# Designing a nanobody against ribosomal protein bS16

The target is small ribosomal subunit protein bS16 from Actinomycetota: MSVKLRLTRVGKTKQPHYRIVAADTRSARDGRFLEIVGNYHPQSEPSALTVDNEKAMKWLKQGALPSDRVKKLLEISGVWAEFTASKKSK

The starting nanobody, numbered sequentially along its chain: QVQLVESGGGLVQAGGSLRLSCAASGFTDIIYYLAWYRQAPGKEREWVAAIYSGNGSTKYADSVKGRFTISRDNAKNTVYLQMNSLKPEDTAVYYCYVGTMRPYWGQGTQVTVSA

In silico complex, binder last:
């Protein structure tokens, strides 16, 4: 099973909100996901991001591939740096 | 203007302790992540320890677990790295890193551990 980390839109058109989700690569984008690992509100002031670090790390260590947008959010949150360091030592 | 000022580095004998400080000022964005990195001569910069701002959890590289403690004083907007049981291989320039939507690096403080 191949898993990706992607954004799923859940908010109103003028106030878009996203979930960061782990989803099977074979699943359609539109609804099915395995787990929510965070939230992202780009239009709030300031922009707001929440990442469940333990869930994100779990999926990354299992080989989940983040989309380009999710990777940038994980870099901001620090999870990507922790993951990269764990690969070198583990 | 955003500024990061590291202090507390110096020369210490193996087995000794140092406490690094990183004073942050001028930040207006949400801070998600505070970390220390280090770079030894001829090596790539390596991640050492971090605090996640959301839940306050701390994480450490395997090479420093049990010896180093990262902490934060929110009132002073300062992050610390308590380094105990220092070894010669801990010799490096230590950098403070603040993760916002735009990341910031400090200028570094030298730590030298003599055998």
């Amino acid at each position: 099973m191949s898993v990706k980390l992607r954004l799923t839109r859940v908010g109103k058109t003028k106030q878009p909100h996203y979930r960061i989700v782990a989803a099977d690569t074979r699943s359609a984008r539109d609804g099915r996901f395995l787990e929510i690992v965070g939230n992202y509100h780009p239009q709030s002031e300031p922009s707001a991001l929440t990442v469940d670090n333990e869930k994100a790390m779990k999926w990354l260590k299992q080989g989940a591939l983040p989309s380009d947008r999710v990777k940038k959010l994980l870099e901001i949150s620090g999870v990507w740096a922790e993951f990269t360091a764990s690969k070198k030592s583990k | 203007q955003v500024q990061l000022v590291e202090s507390g580095g110096g020369l210490v004998q193996a087995g000794g302790s140092l406490r690094l400080s990183c004073a942050a000022s001028g930040f207006t964005d949400i801070i998600y992540y505070l970390a220390w990195y280090r770079q030894a001569p001829g090596k790539e910069r390596e991640w050492v320890a971090a605090i996640y701002s959301g839940n306050g959890s701390t994480k450490y590289a395997d090479s420093v677990k049990g010896r180093f403690t990262i902490s934060r004083d929110n009132a002073k907007n300062t992050v610390y790295l308590q380094m105990n049981s220092l070894k010669p291989e801990d010799t490096a320039v230590y950098y403070c890193y603040v993760g916002t939507m735009r990341p910031y690096w400090g200028q570094g403080t030298q730590v030298t551990v003599s055998a």

All structures and binding outcomes here are computed predictions, not measurements.

## Round 1: I30L and Y32E

With I30L and Y32E in the binder's CDR1, the complex is predicted to be far less stable. Originally, I30 rests against target P46, while Y32 hydrogen-bonds to the backbone of target S47 and lies against target L49 and I76. The variant has no reliable pose. A charged glutamate beside those hydrophobic residues is the likelier problem, but the two replacements cannot be separated.

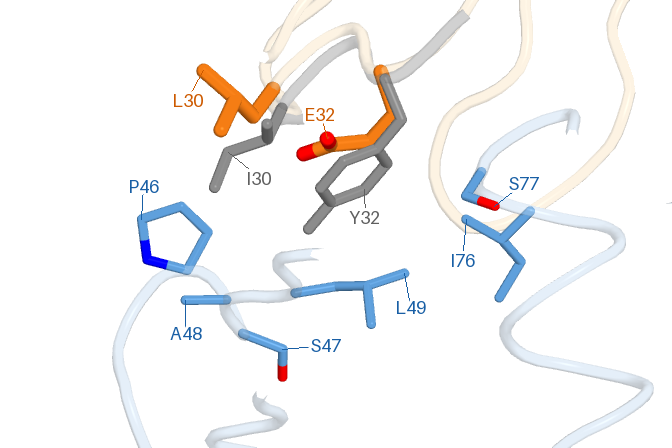
I30L and Y32E overlaid on the earlier pose near target P46, S47, L49 and I76, with old side chains gray, new ones orange and target residues blue. Throughout, dashed lines are the polar contacts of just the one model drawn; the discussion ignores those that don't recur across predictions.

## Round 2: I30M and Y52S

Predicted binding for the I30M, Y52S variant is far weaker than for the working design, still the starting sequence. Binder Y52, in CDR2, touches target N53, S77, G78, V79 and E82, and hydrogen-bonds to E82 and the G78 backbone. The variant finds no dependable placement. Serine probably cannot span this patch, though methionine beside target P46 may also contribute.

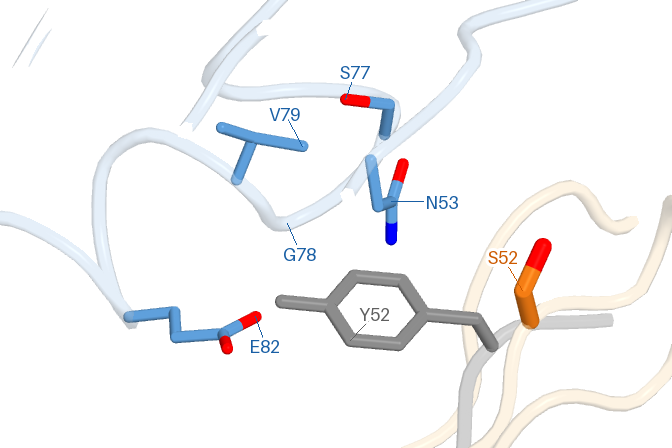
Y52S with target N53, G78, V79 and E82.

## Round 3: M101Q

Against the target, the M101Q variant performs far worse in prediction than the working design. Binder M101, in CDR3, nestles against target Y40, S47 and L49; with glutamine, the pose is uncertain. The two side chains are similar in length, so a polar amide probably suits this largely hydrophobic surface poorly.

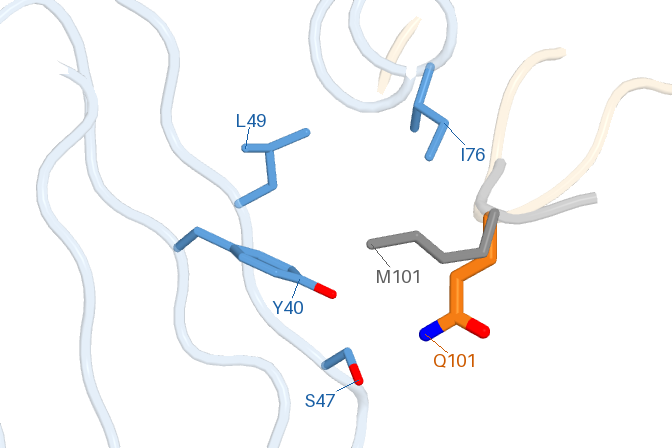
M101Q overlaid on the earlier pose near target Y40, S47 and L49.

## Round 4: Y33R

If the binder acquires Y33R, the complex is expected to be much less stable. The CDR1 tyrosine lies against target S77 and G78, and the arginine variant cannot be placed with confidence. A long, charged side chain may fit badly where the target's backbone is so close.

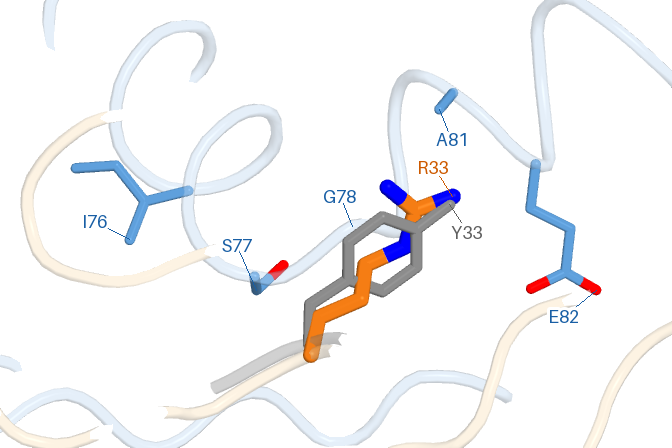
Y33R overlaid on the earlier pose near target S77 and G78.

## Round 5: Y52A

Computed binding strength for Y52A falls far below that of the working design, and no convincing pose emerges. Alanine removes both the ring that covers target G78 and V79 and the hydroxyl available to target E82. This loss alone suggests that the binder relies heavily on Y52.

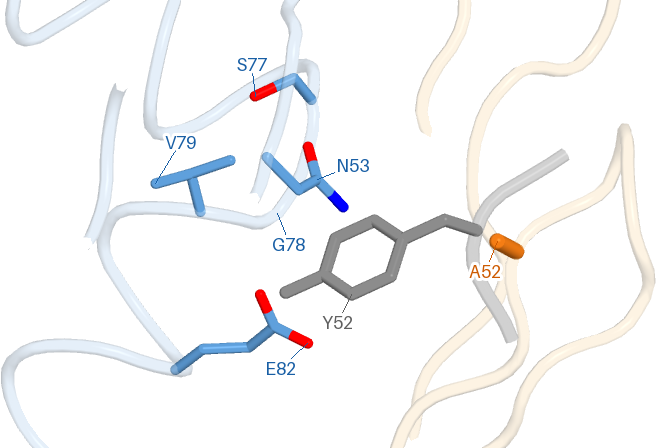
Y52A with target G78, V79 and E82.

## Round 6: Y52R

The Y52R variant fares worse than the working design in the prediction. Arginine could in principle pair with target E82, but the model settles on no clear pose. Length and a complementary charge apparently do not substitute for tyrosine's rigid ring and hydroxyl.

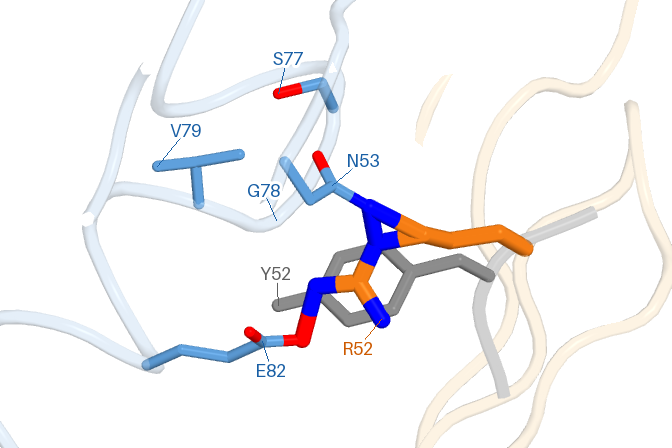
Y52R with target N53, G78 and E82.

## Round 7: S57D

With S57D, the modelled complex is about as stable as before. Neither serine nor aspartate at this CDR2 position makes a lasting target contact, which may explain why the added charge matters little. The working design keeps S57.

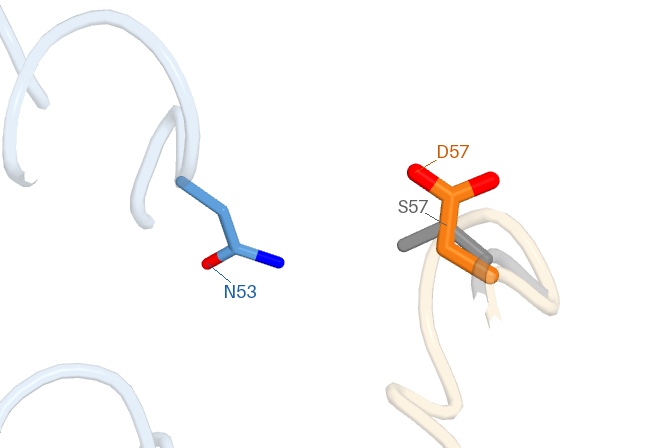
S57D near target N53.

## Round 8: Y97H

Predicted binding for Y97H is stronger than for the working design, so the replacement is carried forward. This position, at the base of the binder's CDR3, has no persistent target contact with either side chain. The contacts do not explain the gain; an effect on the loop's shape is one possibility.

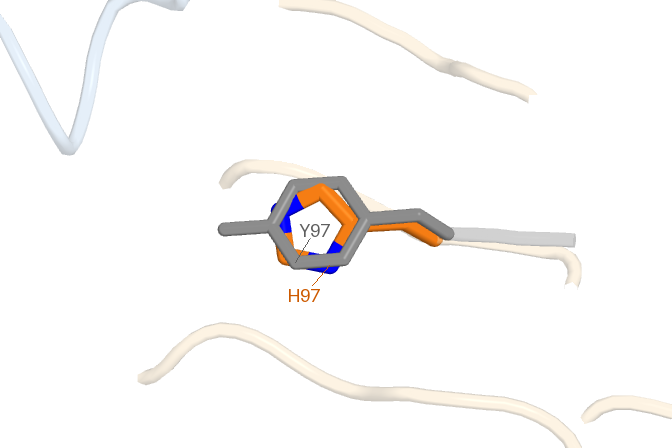
Y97H, with no target residue close enough to be drawn.

## Round 9: Y33N

The Y33N variant is predicted to perform far worse than the working design, which now carries H97. Binder Y33 lies against target I76, S77 and G78 here, while asparagine gives no trustworthy pose. In this sequence context, the smaller side chain may not make up for the lost ring contacts.

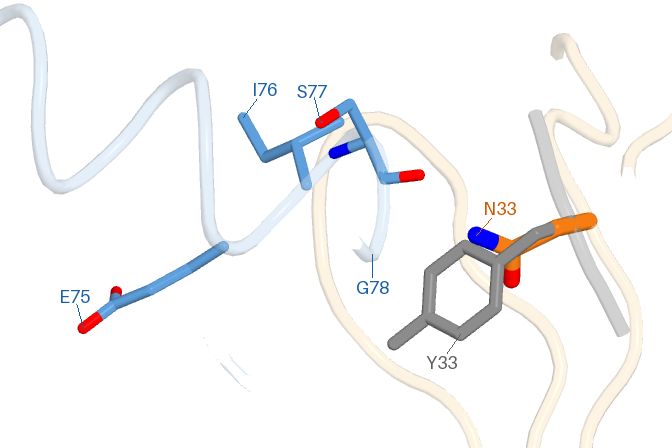
Y33N overlaid on the earlier pose near target I76, S77 and G78.

## Round 10: Y33D

Should the binder acquire Y33D, the computed complex is far less stable. The tyrosine's contacts with target I76, S77 and G78 give way to an unresolved pose. Aspartate cannot ordinarily donate a side-chain hydrogen bond, and its charge may be unwelcome near the target's backbone carbonyls.

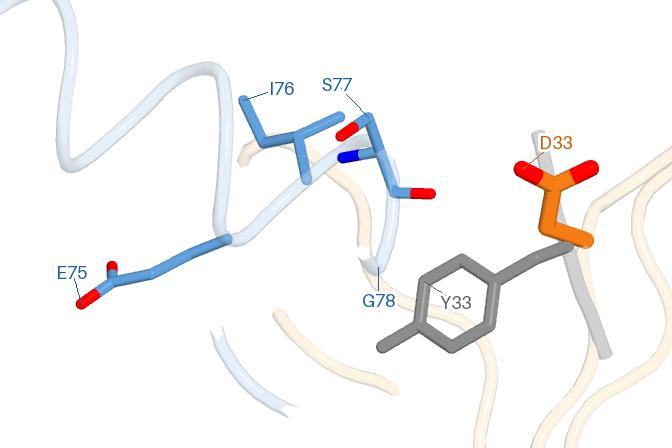
Y33D overlaid on the earlier pose near target I76, S77 and G78.

## Round 11: G99R

Modelled binding for G99R is stronger than for the working design, and R99 joins H97. Glycine at this CDR3 position only grazes target I76, whereas arginine settles against it, plausibly using the hydrocarbon part of its side chain.

Contacts absent from the preceding model also appear: binder Y52 touches target V79, binder N55 hydrogen-bonds to target N53, and binder K59 forms a salt bridge with target E54. The added reach may help seat the whole interface.

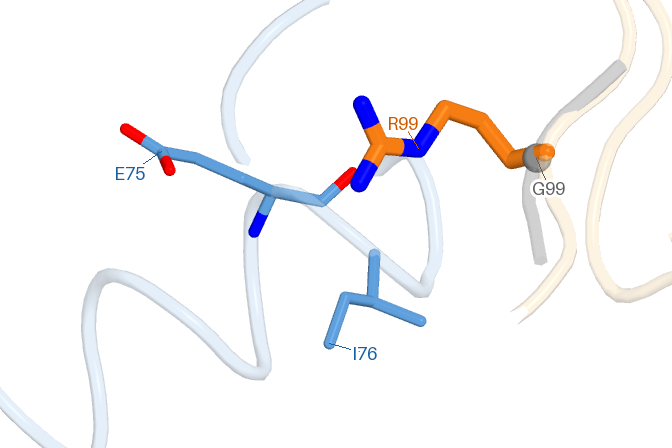
G99R with target E75 and I76.

## Round 12: Y52F

Against the target, Y52F does far worse in prediction than the working design. Binder Y52 touches target N53, G78, V79 and E82 and hydrogen-bonds to E82; phenylalanine keeps only the G78 contact. Binder N55 also loses its bond to target N53, although binder Y33 gains contact with target I76. Since only a hydroxyl is removed, that group probably holds the ring in place.

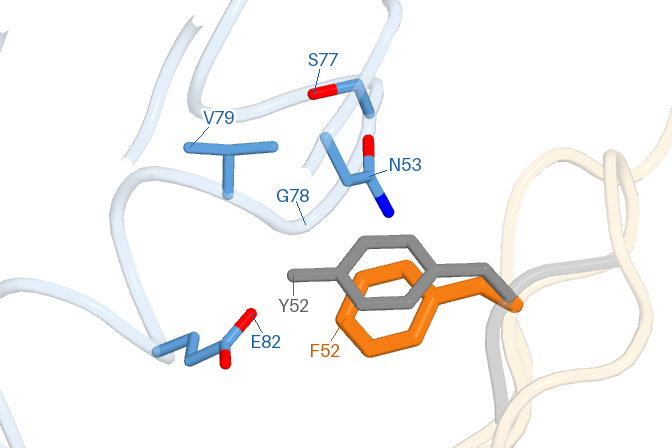
Y52F with target N53, G78, V79 and E82.

## Round 13: Y33N and M101Q

With Y33N and M101Q together, the complex is expected to be far less stable. In the working design, binder Y33 meets target S77 and G78, and binder M101 meets target S47 and I76. The variant has no credible pose. Each replacement has already lowered predicted binding alone, so neither can be singled out.

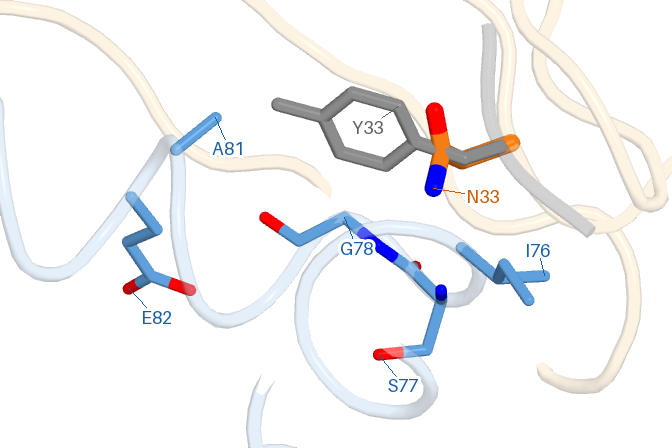
Y33N overlaid on the earlier pose near target S77 and G78.

## Round 14: Y52D

Predicted binding for Y52D is much weaker than for the working design, and the binder's position is uncertain. Aspartate gives up the ring's contacts with target G78 and V79. It also replaces a hydrogen-bond donor to target E82 with a like charge, which probably repels it.

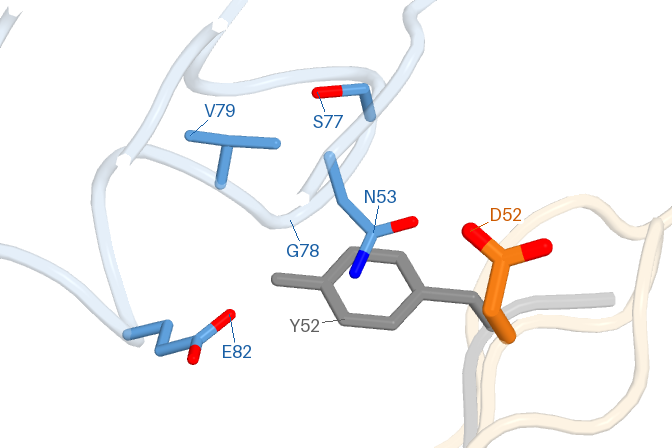
Y52D overlaid on the earlier pose near target G78, V79 and E82.

## Round 15: D29Y

The D29Y variant performs far worse in the model than the working design. Binder D29, in CDR1, makes no consistent target contact, yet tyrosine there leaves no reliable pose. No lost contact accounts for this; a bulky ring might disturb the loop that presents binder I30 and Y32.

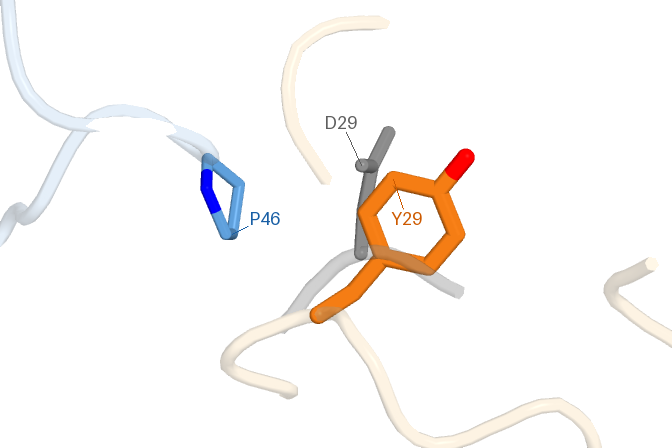
D29Y near target P46.

## Round 16: Y52W

If the binder takes on Y52W, the predicted complex is far less stable, with no well-defined pose. Tryptophan is aromatic and can donate a hydrogen bond, but it is wider and its donor sits elsewhere. It probably cannot both fit against target G78 and V79 and reach target E82 as tyrosine does.

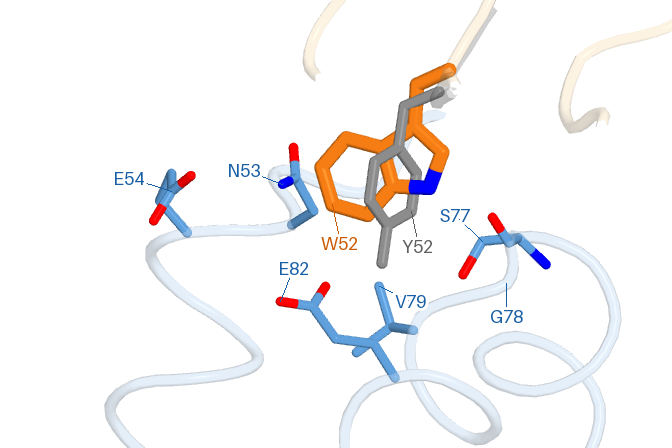
Y52W overlaid on the earlier pose near target G78, V79 and E82.

## Round 17: D29G and Y33N

Computed binding for the D29G, Y33N variant is stronger than for the working design, and both replacements are kept alongside H97 and R99. Binder N33 retains the tyrosine's contacts with target S77 and G78 and adds a hydrogen bond to the S77 backbone. Binder S57 gains a hydrogen bond to target N53, while position 29 still makes no lasting contact.

Y33N was unfavorable in rounds 9 and 13, so context matters. Glycine may let CDR1 bend to position the asparagine, but without a test of D29G alone the credit stays with the pair.

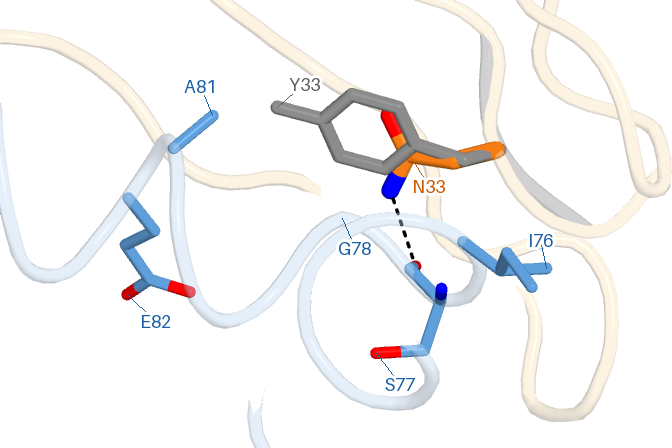
Y33N with target I76, S77 and G78.

## Round 18: N33D and S57D

The N33D, S57D variant is predicted to do far worse than the working design. Binder N33 and S57 hydrogen-bond to the target's S77 backbone and N53, respectively, and with two aspartates no firm pose remains. Losing the asparagine's donor is a plausible cause, consistent with round 10. However, S57D was neutral only before the serine had a partner, so it may contribute too.

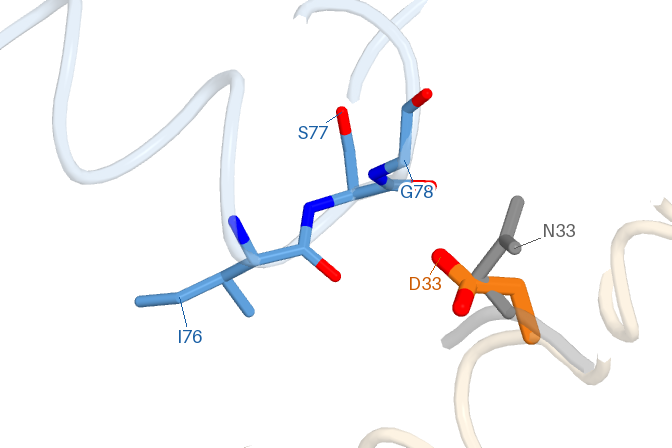
N33D overlaid on the earlier pose near target S77 and G78.

## Round 19: Y32F

With Y32F, the modelled complex is much less stable. Binder Y32 hydrogen-bonds to the backbone of target S47 and L49 and rests against target L49 and I76. Phenylalanine preserves the ring yet yields no dependable pose, suggesting that the hydroxyl's bonds matter and hydrophobic contact alone is insufficient.

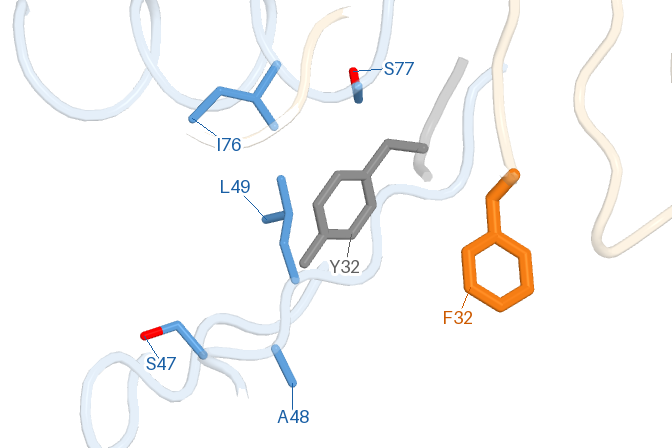
Y32F overlaid on the earlier pose near target S47, L49 and I76.

## What the target wants from a binder

The best design overall comes from round 17 and carries D29G, Y33N, Y97H and G99R. It is predicted to bind far better than the starting nanobody, with a confidently modelled interface.

Its sequence: QVQLVESGGGLVQAGGSLRLSCAASGFTGIIYNLAWYRQAPGKEREWVAAIYSGNGSTKYADSVKGRFTISRDNAKNTVYLQMNSLKPEDTAVYYCHVRTMRPYWGQGTQVTVSA

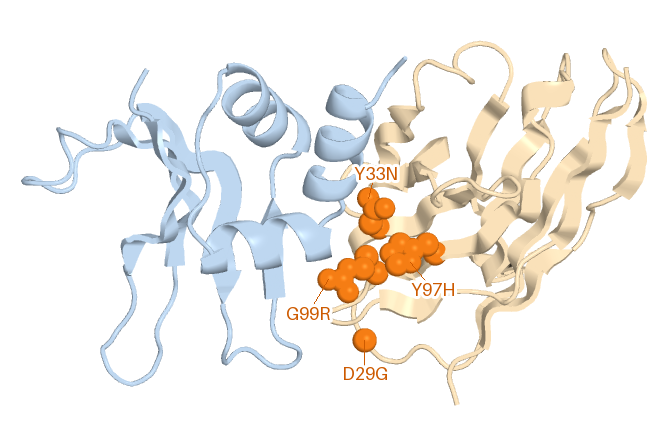
The final complex, with the target pale blue, the binder pale orange and side chains that differ from the start as orange spheres.

The predictions favor two binder tyrosines, each apparently needing its hydroxyl: Y32 against target S47, L49 and I76, and Y52 against target N53, G78, V79 and E82. Around target I76, they favor side chains with hydrocarbon reach, namely binder M101 and R99, the latter also bonding to the backbone of target E75. At target S77, they favor a small neutral donor, binder N33, though only in the design that also has G29. Binder H97 helps without an evident contact.

Binder N55 and S57 offer hydrogen bonds to target N53. Further support, not tested by single replacements, comes from binder I30 on target P46, W47 on target E82 and A85, and D62 on target S89, plus salt bridges from binder K59 to target E54 and binder E44 to target K88.

The predictions argue against replacing binder Y32 or Y52, even with phenylalanine, and against a charge at binder position 33, a polar amide at 101 or a bulky ring at 29.